Changing a minibinder against the glucose transporter subunit EIIB

The surface this binder covers is a stretch of β-sheet rich in hydrophobic side chains, bordered by loops and a helix, with arginines nearby. It belongs to the EIIB subunit of the glucose PTS transporter from Enterobacteriaceae. All structures and binding outcomes described here are computed predictions, not measurements.

The target sequence is: MDSQITQRLIPAFGGDDNIEHVEACITRLRVTVKDLNKVDSEALQNEGALGVIIIGQQVHAIFGRQSDALRQLLYEHFDQ

The starting binder, 65 residues long, is: NHNHNGGGSPAEIRRAYRKIDEAADKIKSKTNRREIKKMARKFREMGMSYADILDLYDLAQRLAA

This is the structural model for those sequences.
């Protein structure tokens, strides 16, 4: 996992303004978005997601054990 | 396939995948049901850990509820 992965993940979730909240489980990155139409599931899979499930406004991207590391990198990007 | 404590025996792994398939059959959304079954197939092919498999089971249960 490289430091540039957030530069590819953030557009896949529709950009900075589309991302409301980022959480992680053991194997899932869970991202709440404003506009689901801006989410690029193929891009997420190209970055290593084994699958993408939509529940309401929450995108569940299955990144496996790197999910919490990805959450941390995204959190650092948003300066929270 | 492994003897590590907490890693799941081959029998436990097979049972977990069977439970995922059973939960997926209860998912009303055809799209979500297909996605869960596709992910389970990918997990088997990649030899994902028991913890990963149980987390997929949790997701399938949430979708089936």
């Amino acid at each position: 996992m490289d430091s540039q992965i957030t530069q590819r993940l953030i557009p896949a979730f529709g950009g900075d303004d589309n991302i409301e909240h980022v959480e992680a489980c053991i194997t899932r990155l869970r991202v709440t978005v404003k506009d689901l139409n801006k989410v690029d599931s193929e891009a997420l899979q190209n970055e290593g997601a084994l699958g993408v499930i939509i529940i309401g406004q929450q995108v569940h991207a299955i990144f496996g054990r790197q999910s919490d590391a990805l959450r941390q990198l995204l959190y650092e990007h948003f300066d929270q | 396939n492994h003897n590590h404590n907490g890693g799941g025996s081959p029998a436990e792994i097979r049972r977990a995948y069977r439970k995922i398939d059973e939960a997926a059959d209860k998912i009303k959304s055809k799209t979500n049901r297909r996605e869960i079954k596709k992910m389970a197939r990918k997990f088997r092919e990649m030899g994902m850990s028991y913890a990963d498999i149980l987390d997929l089971y949790d997701l399938a249960q949430r979708l089936a509820a």

Each mutant carries one change and is compared with the template, meaning the best design up to that point. The starting binder is the first template.

1. What does Ser49Gln do in the loop between the binder's second and third helices? Predicted binding stays about the same, and the template is kept. Glutamine offers a longer polar side chain than serine, but neither version can be placed reliably on the target, so there are no contacts to compare.

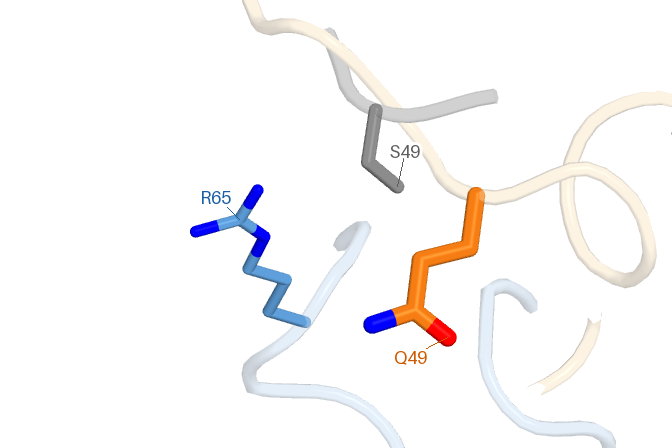
Ser49Gln is shown with target Arg65, with the old side chain gray, the new one orange and target residues blue, as in all the close-ups. Throughout, dashed lines are the polar contacts of just the one model drawn; the discussion ignores those that don't recur across predictions.

2. How does the binder respond to Leu59Phe, in its third helix? The mutant is predicted to bind about as well as the template, and leucine stays. An aromatic ring replaces a branched hydrophobic side chain, while the binder's position on the target remains uncertain.

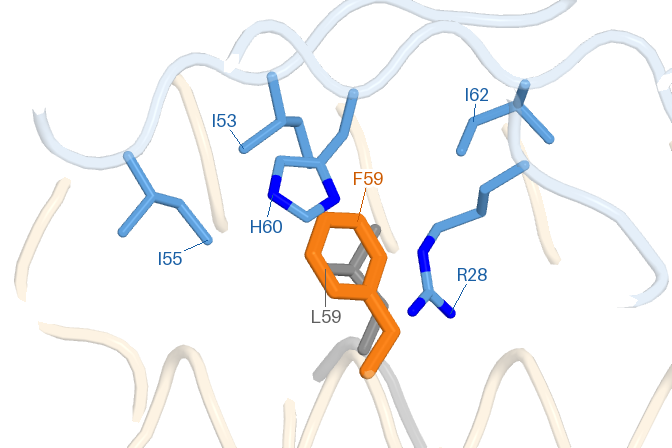
Leu59Phe is shown with target Arg28, Ile53, Ile55, His60 and Ile62.

3. What follows from Asp55Tyr, a turn earlier in that helix? It is predicted to weaken binding and is dropped. The change exchanges a small, negatively charged side chain for a large neutral ring. With no dependable model of either complex, the loss cannot be traced to particular contacts.

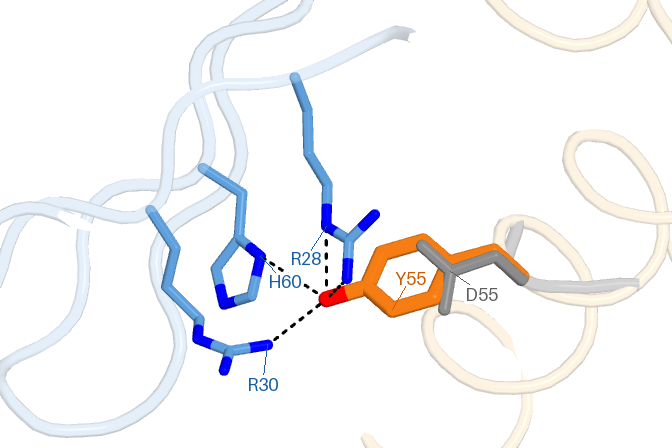
Asp55Tyr is shown with target Arg28, Arg30 and His60, the old binder being laid onto the new pose.

4. Does Glu35Gln, in the second helix, make a difference? It leaves predicted binding essentially unchanged, so the starting binder remains the template. Glutamine keeps the shape of glutamate without the charge. Neither design settles into a clear arrangement on the target, which limits what the comparison can teach.

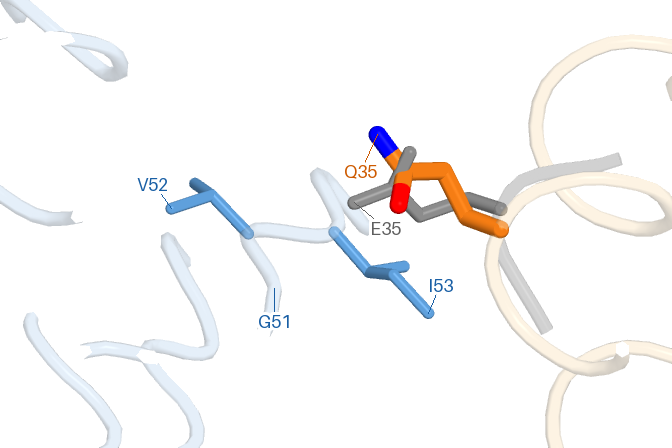
Glu35Gln appears with target Gly51, Val52 and Ile53.

5. What is the effect of Asp52Glu, near the start of the third helix? It is predicted to strengthen binding greatly, and this mutant becomes the template. The binder, previously hard to place, now takes a defined position. Its Glu52 rests against target Ile26, Thr27 and Arg65, all in loops, and forms a salt bridge with that arginine. Since both acids carry the same charge, the gain may come from the reach or conformational preferences of the longer side chain.

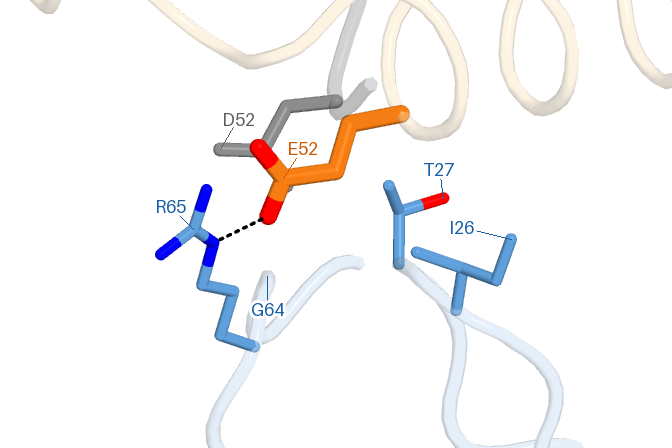
Asp52Glu appears with target Ile26, Thr27, Gly64 and Arg65.

6. How does this template take Asp55Leu, in the third helix? The mutant is predicted to bind far more weakly and is set aside. The binder's Asp55 lies against target Ile26 and Thr27, hydrogen bonds to the side chain and backbone of that threonine, and holds target Arg28 through a salt bridge and a backbone hydrogen bond. With leucine, the binder no longer has a reliable placement. Leucine resembles aspartate in outline, which suggests that this site depends on the polar chemistry of the carboxylate, something tyrosine also lacks.

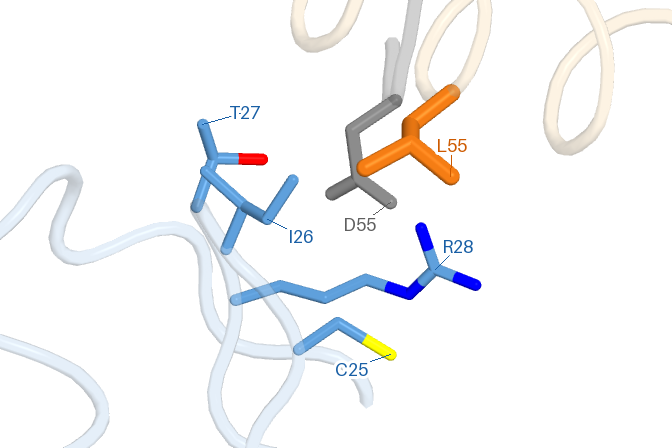
Asp55Leu is drawn with target Cys25, Ile26, Thr27 and Arg28.

7. What happens with Met39Val, in the second helix? Much tighter binding is predicted, and the change is carried forward. Methionine touches target Gly51, Ile53 and Ile62, whereas valine touches only Ile62. The binder's Glu35 now meets target Gly51 and Val52 and hydrogen bonds to the backbone of the latter. A plausible reading is that the shorter side chain lets the helix sit better on the sheet. The gain comes even though binder Asp55 loses its backbone hydrogen bonds and binder Asp58 its salt bridge to target Arg28.

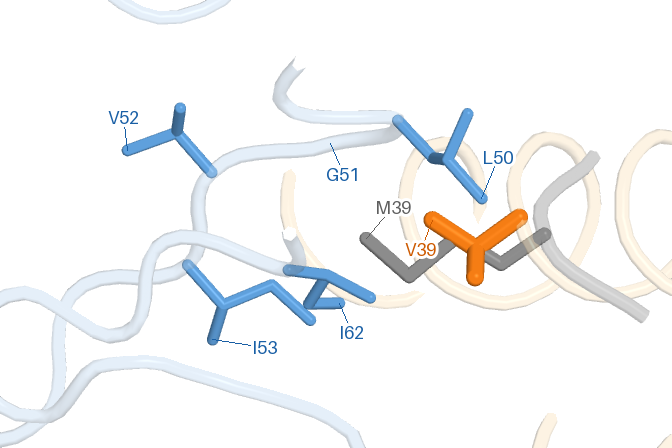
Met39Val is drawn with target Leu50, Gly51, Val52, Ile53 and Ile62.

8. And Phe43Leu, one turn further along? This is predicted to weaken binding sharply, so phenylalanine stays. Its ring spans target Thr27, Leu50 and Ile62, linking a loop to the sheet, while leucine reaches only Leu50. Hydrophobic character alone seems insufficient here, and the breadth of the ring probably fills space that leucine leaves empty.

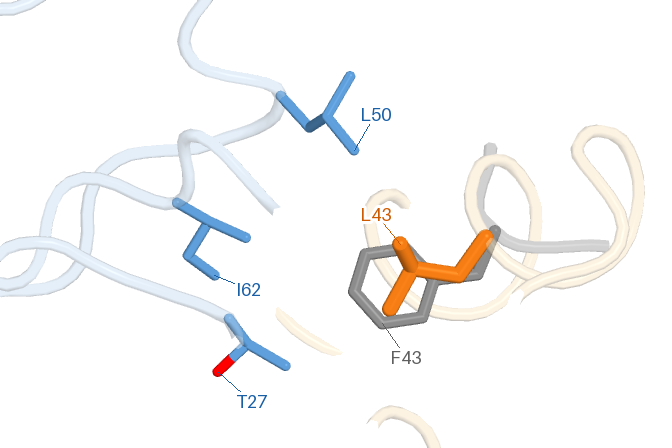
Phe43Leu is shown with target Thr27, Leu50 and Ile62.

9. Where does Asn32Leu, early in the second helix, leave the design? It is predicted to bind more weakly, and the template stands. Asparagine only grazes target Ile53 and Ile54, and leucine makes fuller contact with Ile53. Binder Asp55 also regains its hydrogen bond to the backbone of target Thr27. However, binder Glu35 loses its packing against target Val52, and binder Arg62 against target Ile55, so the local gain may cost some fit elsewhere.

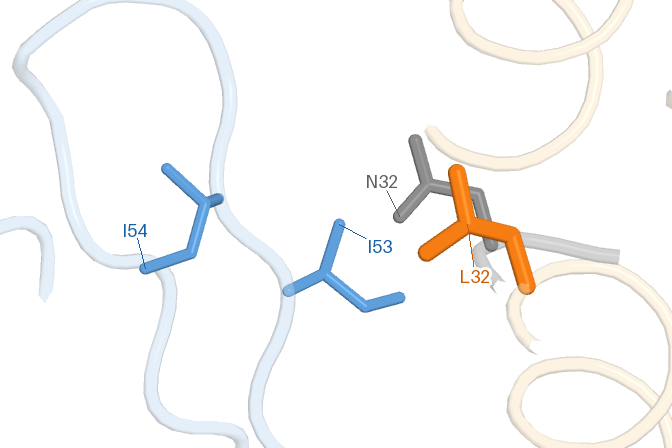
Asn32Leu is shown with target Ile53 and Ile54.

10. What comes of Glu52Trp, in the third helix? Binding is predicted to be much weaker, and the change is discarded. In this template glutamate contacts target Ile26, Thr27 and Arg65, though without the salt bridge. Tryptophan keeps these neighbors and adds target Gly64. Further away, binder Asn32 gains a hydrogen bond to the backbone of target Ile54, while binder Glu35 and Met46 part from target Gly51 and Leu50, respectively. The bulky ring may be shifting the binder on the sheet.

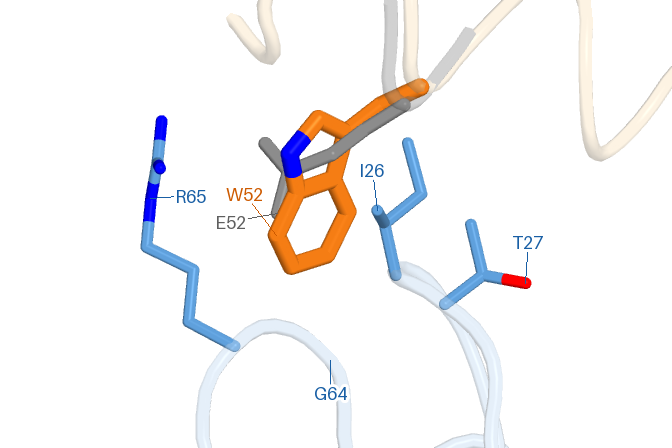
Glu52Trp appears with target Ile26, Thr27, Gly64 and Arg65.

11. How does Glu52Ile fare at the same position? It is predicted to weaken binding, and glutamate is retained. Isoleucine touches target Ile26, Thr27 and Arg65 just as glutamate does, so the contacts do not explain the result. Its branching close to the backbone may be awkward at this spot.

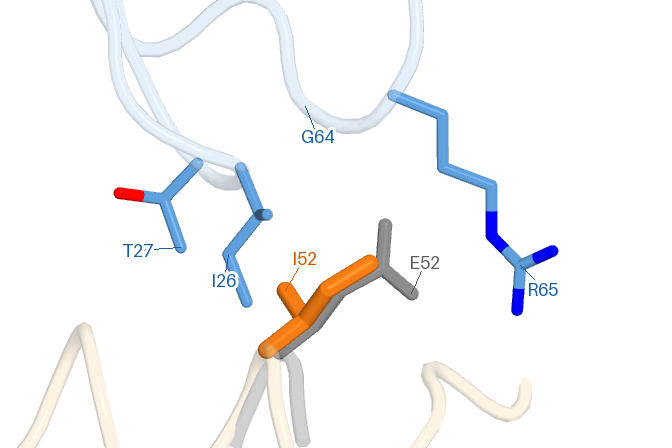
Glu52Ile appears with target Ile26, Thr27, Gly64 and Arg65.

12. Does Arg62Thr, late in the third helix, alter the picture? Predicted binding is about level with that of the template, which is kept. Arginine leans on target Ile55, and the shorter threonine only brushes it, while binder Asp55 recovers its hydrogen bond to the backbone of target Thr27. The arginine's contact appears to be either minor or easily offset.

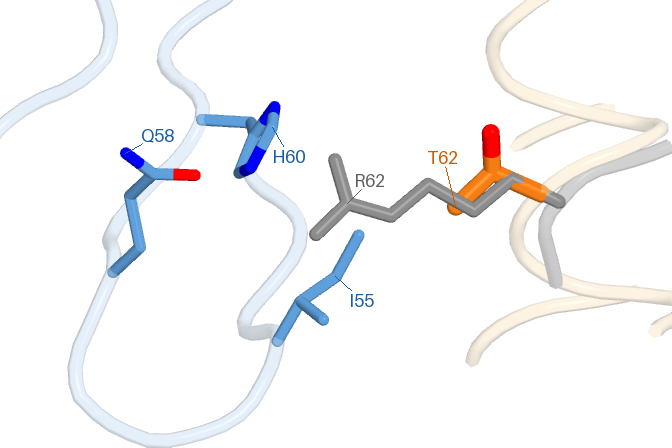
Arg62Thr is drawn with target Ile55, Gln58 and His60.

13. What does Glu35Gln do in the second helix of the current template? Again no real shift in binding is predicted, and the change is not adopted. Both side chains lie along target Val52 and Ile53 and hydrogen bond to the valine's backbone. Glutamine gives up the contact with target Gly51, and binder Asn32 gains a hydrogen bond to the backbone of target Ile54. Hydrogen bonding to this strand seems to need no charge.

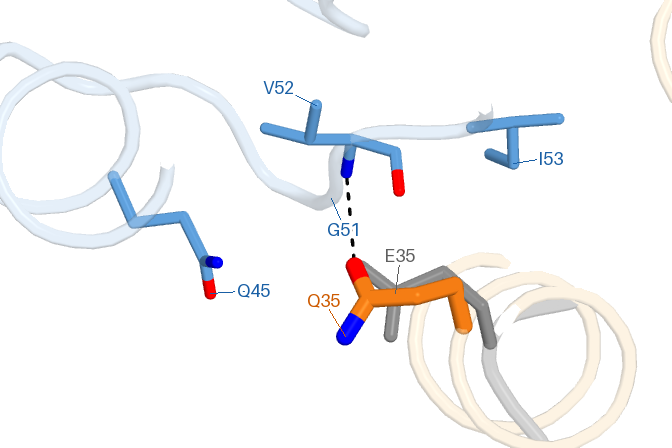
Glu35Gln is drawn with target Gln45, Gly51, Val52 and Ile53.

14. What is the result of Leu63Tyr, near the end of the third helix? The mutant is predicted to bind far more weakly and is rejected. Like leucine, tyrosine sits against target Ile53 and Ile55, and it adds hydrogen bonds to the backbone of target Ile54 and Ile55. Binder Asn32 and Asp55 gain contacts too, while binder Arg62 leaves target Ile55. These contacts do not account for so large a loss. Possibly the ring crowds the sheet, or its hydroxyl is costly to remove from water.

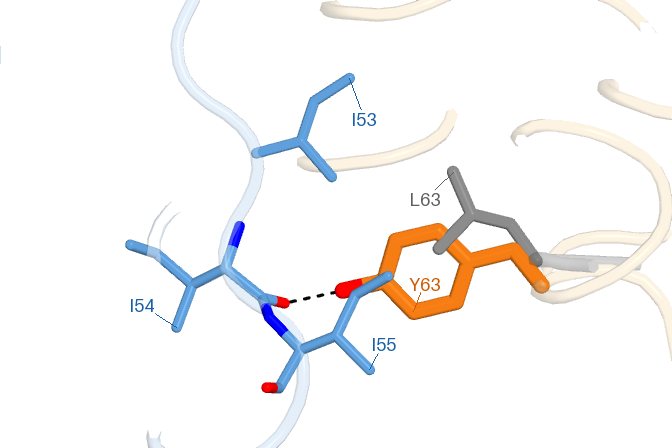
Leu63Tyr is shown with target Ile53, Ile54 and Ile55.

15. And Leu63Ala, at the same place? It is predicted to strengthen binding and enters the template. Alanine keeps leucine's contact with target Ile55 but not with Ile53. Binder Asn32 now settles on target Ile53 and hydrogen bonds to the backbone of Ile54, and binder Glu35 hydrogen bonds to target Gln45. Binder Glu35 and Arg62 lose their respective contacts with target Gly51 and Ile55. Alanine, leucine and tyrosine rank from best to worst as size grows, which suggests that room above these isoleucines is limited.

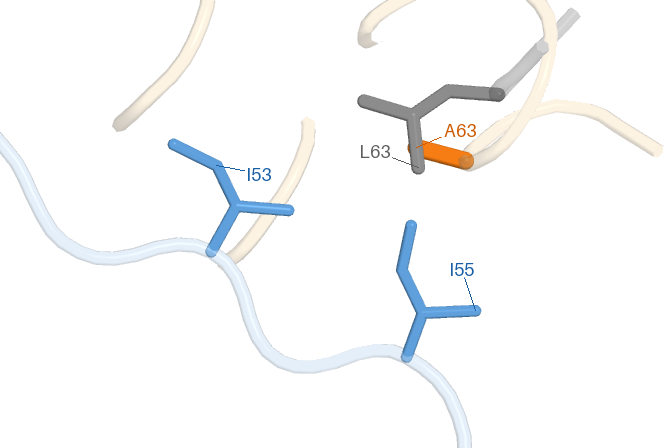
Leu63Ala is shown with target Ile53 and Ile55.

16. How does Asp58Glu play out in the middle of the third helix? Binding is predicted to be much the same, and aspartate stays. In this template aspartate only skims target Arg28, and glutamate finds no lasting partner despite its extra length. Binder Arg62 also comes near the similarly charged target Arg30. Neither acid at position 58 appears to contribute much.

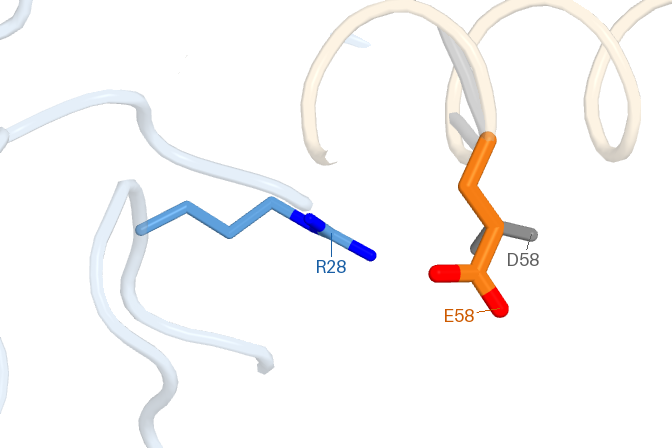
Asp58Glu appears with target Arg28.

17. What about Leu59Glu, the next residue along? It is predicted to weaken binding, so leucine is kept. Both side chains fit against target Arg28, Ile53 and His60, and glutamate adds a salt bridge to the arginine and a hydrogen bond to the histidine. Binder Asp55 and Asp58 also gain polar contacts. Against that, binder Glu35, Val39 and Ala63 lose their links to target Gln45, Gly51 and Ile55, respectively, and binder Arg62 approaches target Arg30. Burying a charge beside an isoleucine may cost more than the new bonds repay.

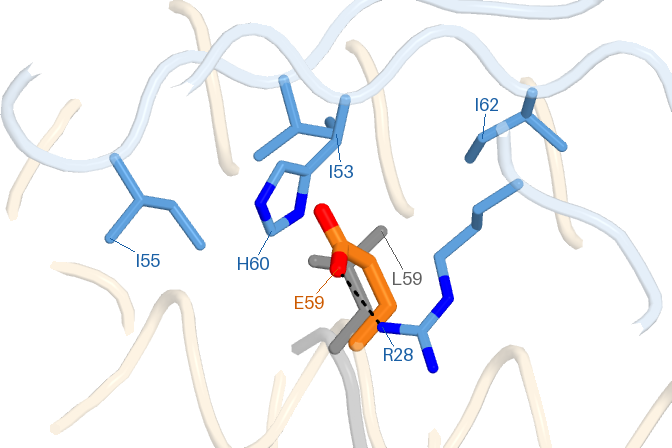
Leu59Glu appears with target Arg28, Ile53, Ile55, His60 and Ile62.

18. What does Glu52Pro do near the start of the third helix? The mutant is predicted to bind about as tightly as the template, which remains in place. Glutamate here contacts target Ile26, Thr27 and Arg65, with the salt bridge present. Proline touches only Ile26, and binder Val39 loses contact with target Gly51. The salt bridge therefore looks dispensable. Proline is often comfortable in the first turn of a helix, where its rigidity may make up for the lost contacts.

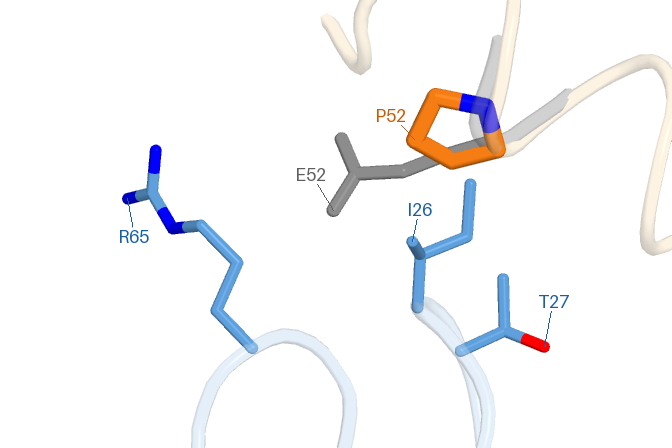
Glu52Pro is drawn with target Ile26, Thr27 and Arg65.

The best design of the series combines Met39Val, Asp52Glu and Leu63Ala. It has a confidently modelled interface and is predicted to bind far more tightly than the starting binder.

Its sequence is: NHNHNGGGSPAEIRRAYRKIDEAADKIKSKTNRREIKKVARKFREMGMSYAEILDLYDLAQRAAA

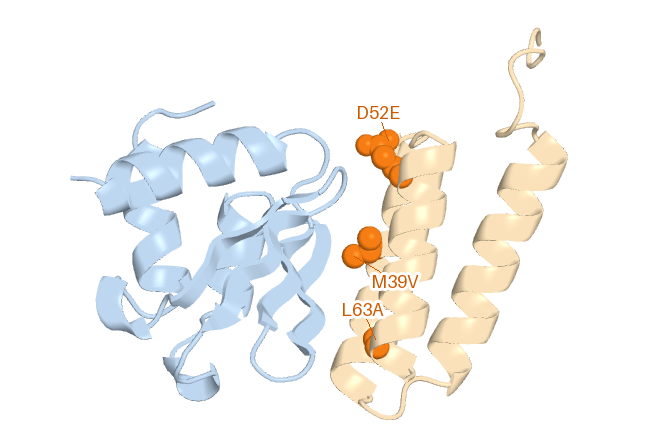
The whole final complex is shown with the target pale blue, the binder pale orange and the side chains that differ from the start as orange spheres.

Against this target, the predictions favor two helices laying a hydrophobic face across target Leu50, Ile53, Ile55 and Ile62. On the binder, that means a broad ring at position 43, a compact valine at 39, a nonpolar leucine at 59 and a small alanine at 63. Binder Ile36, Lys42 and Met46 complete the packing, although no mutant tests them.

Around that face, the predictions favor aspartate at binder position 55, paired with target Thr27 and Arg28. Asparagine at 32 and either glutamate or glutamine at 35 supply hydrogen bonds to the target's backbone. Binder position 52 does best with glutamate or proline and worse with aspartate, isoleucine or tryptophan, a pattern that charge alone does not explain. Binder positions 58 and 62 tolerate the changes tried.

The predictions argue against bulk at binder positions 39 and 63, a smaller side chain at 43, loss of the acid at 55, an acid at 59 and leucine at 32. Added contacts are a poor guide on this surface, where the better designs seem to be those whose side chains let both helices lie comfortably on the sheet.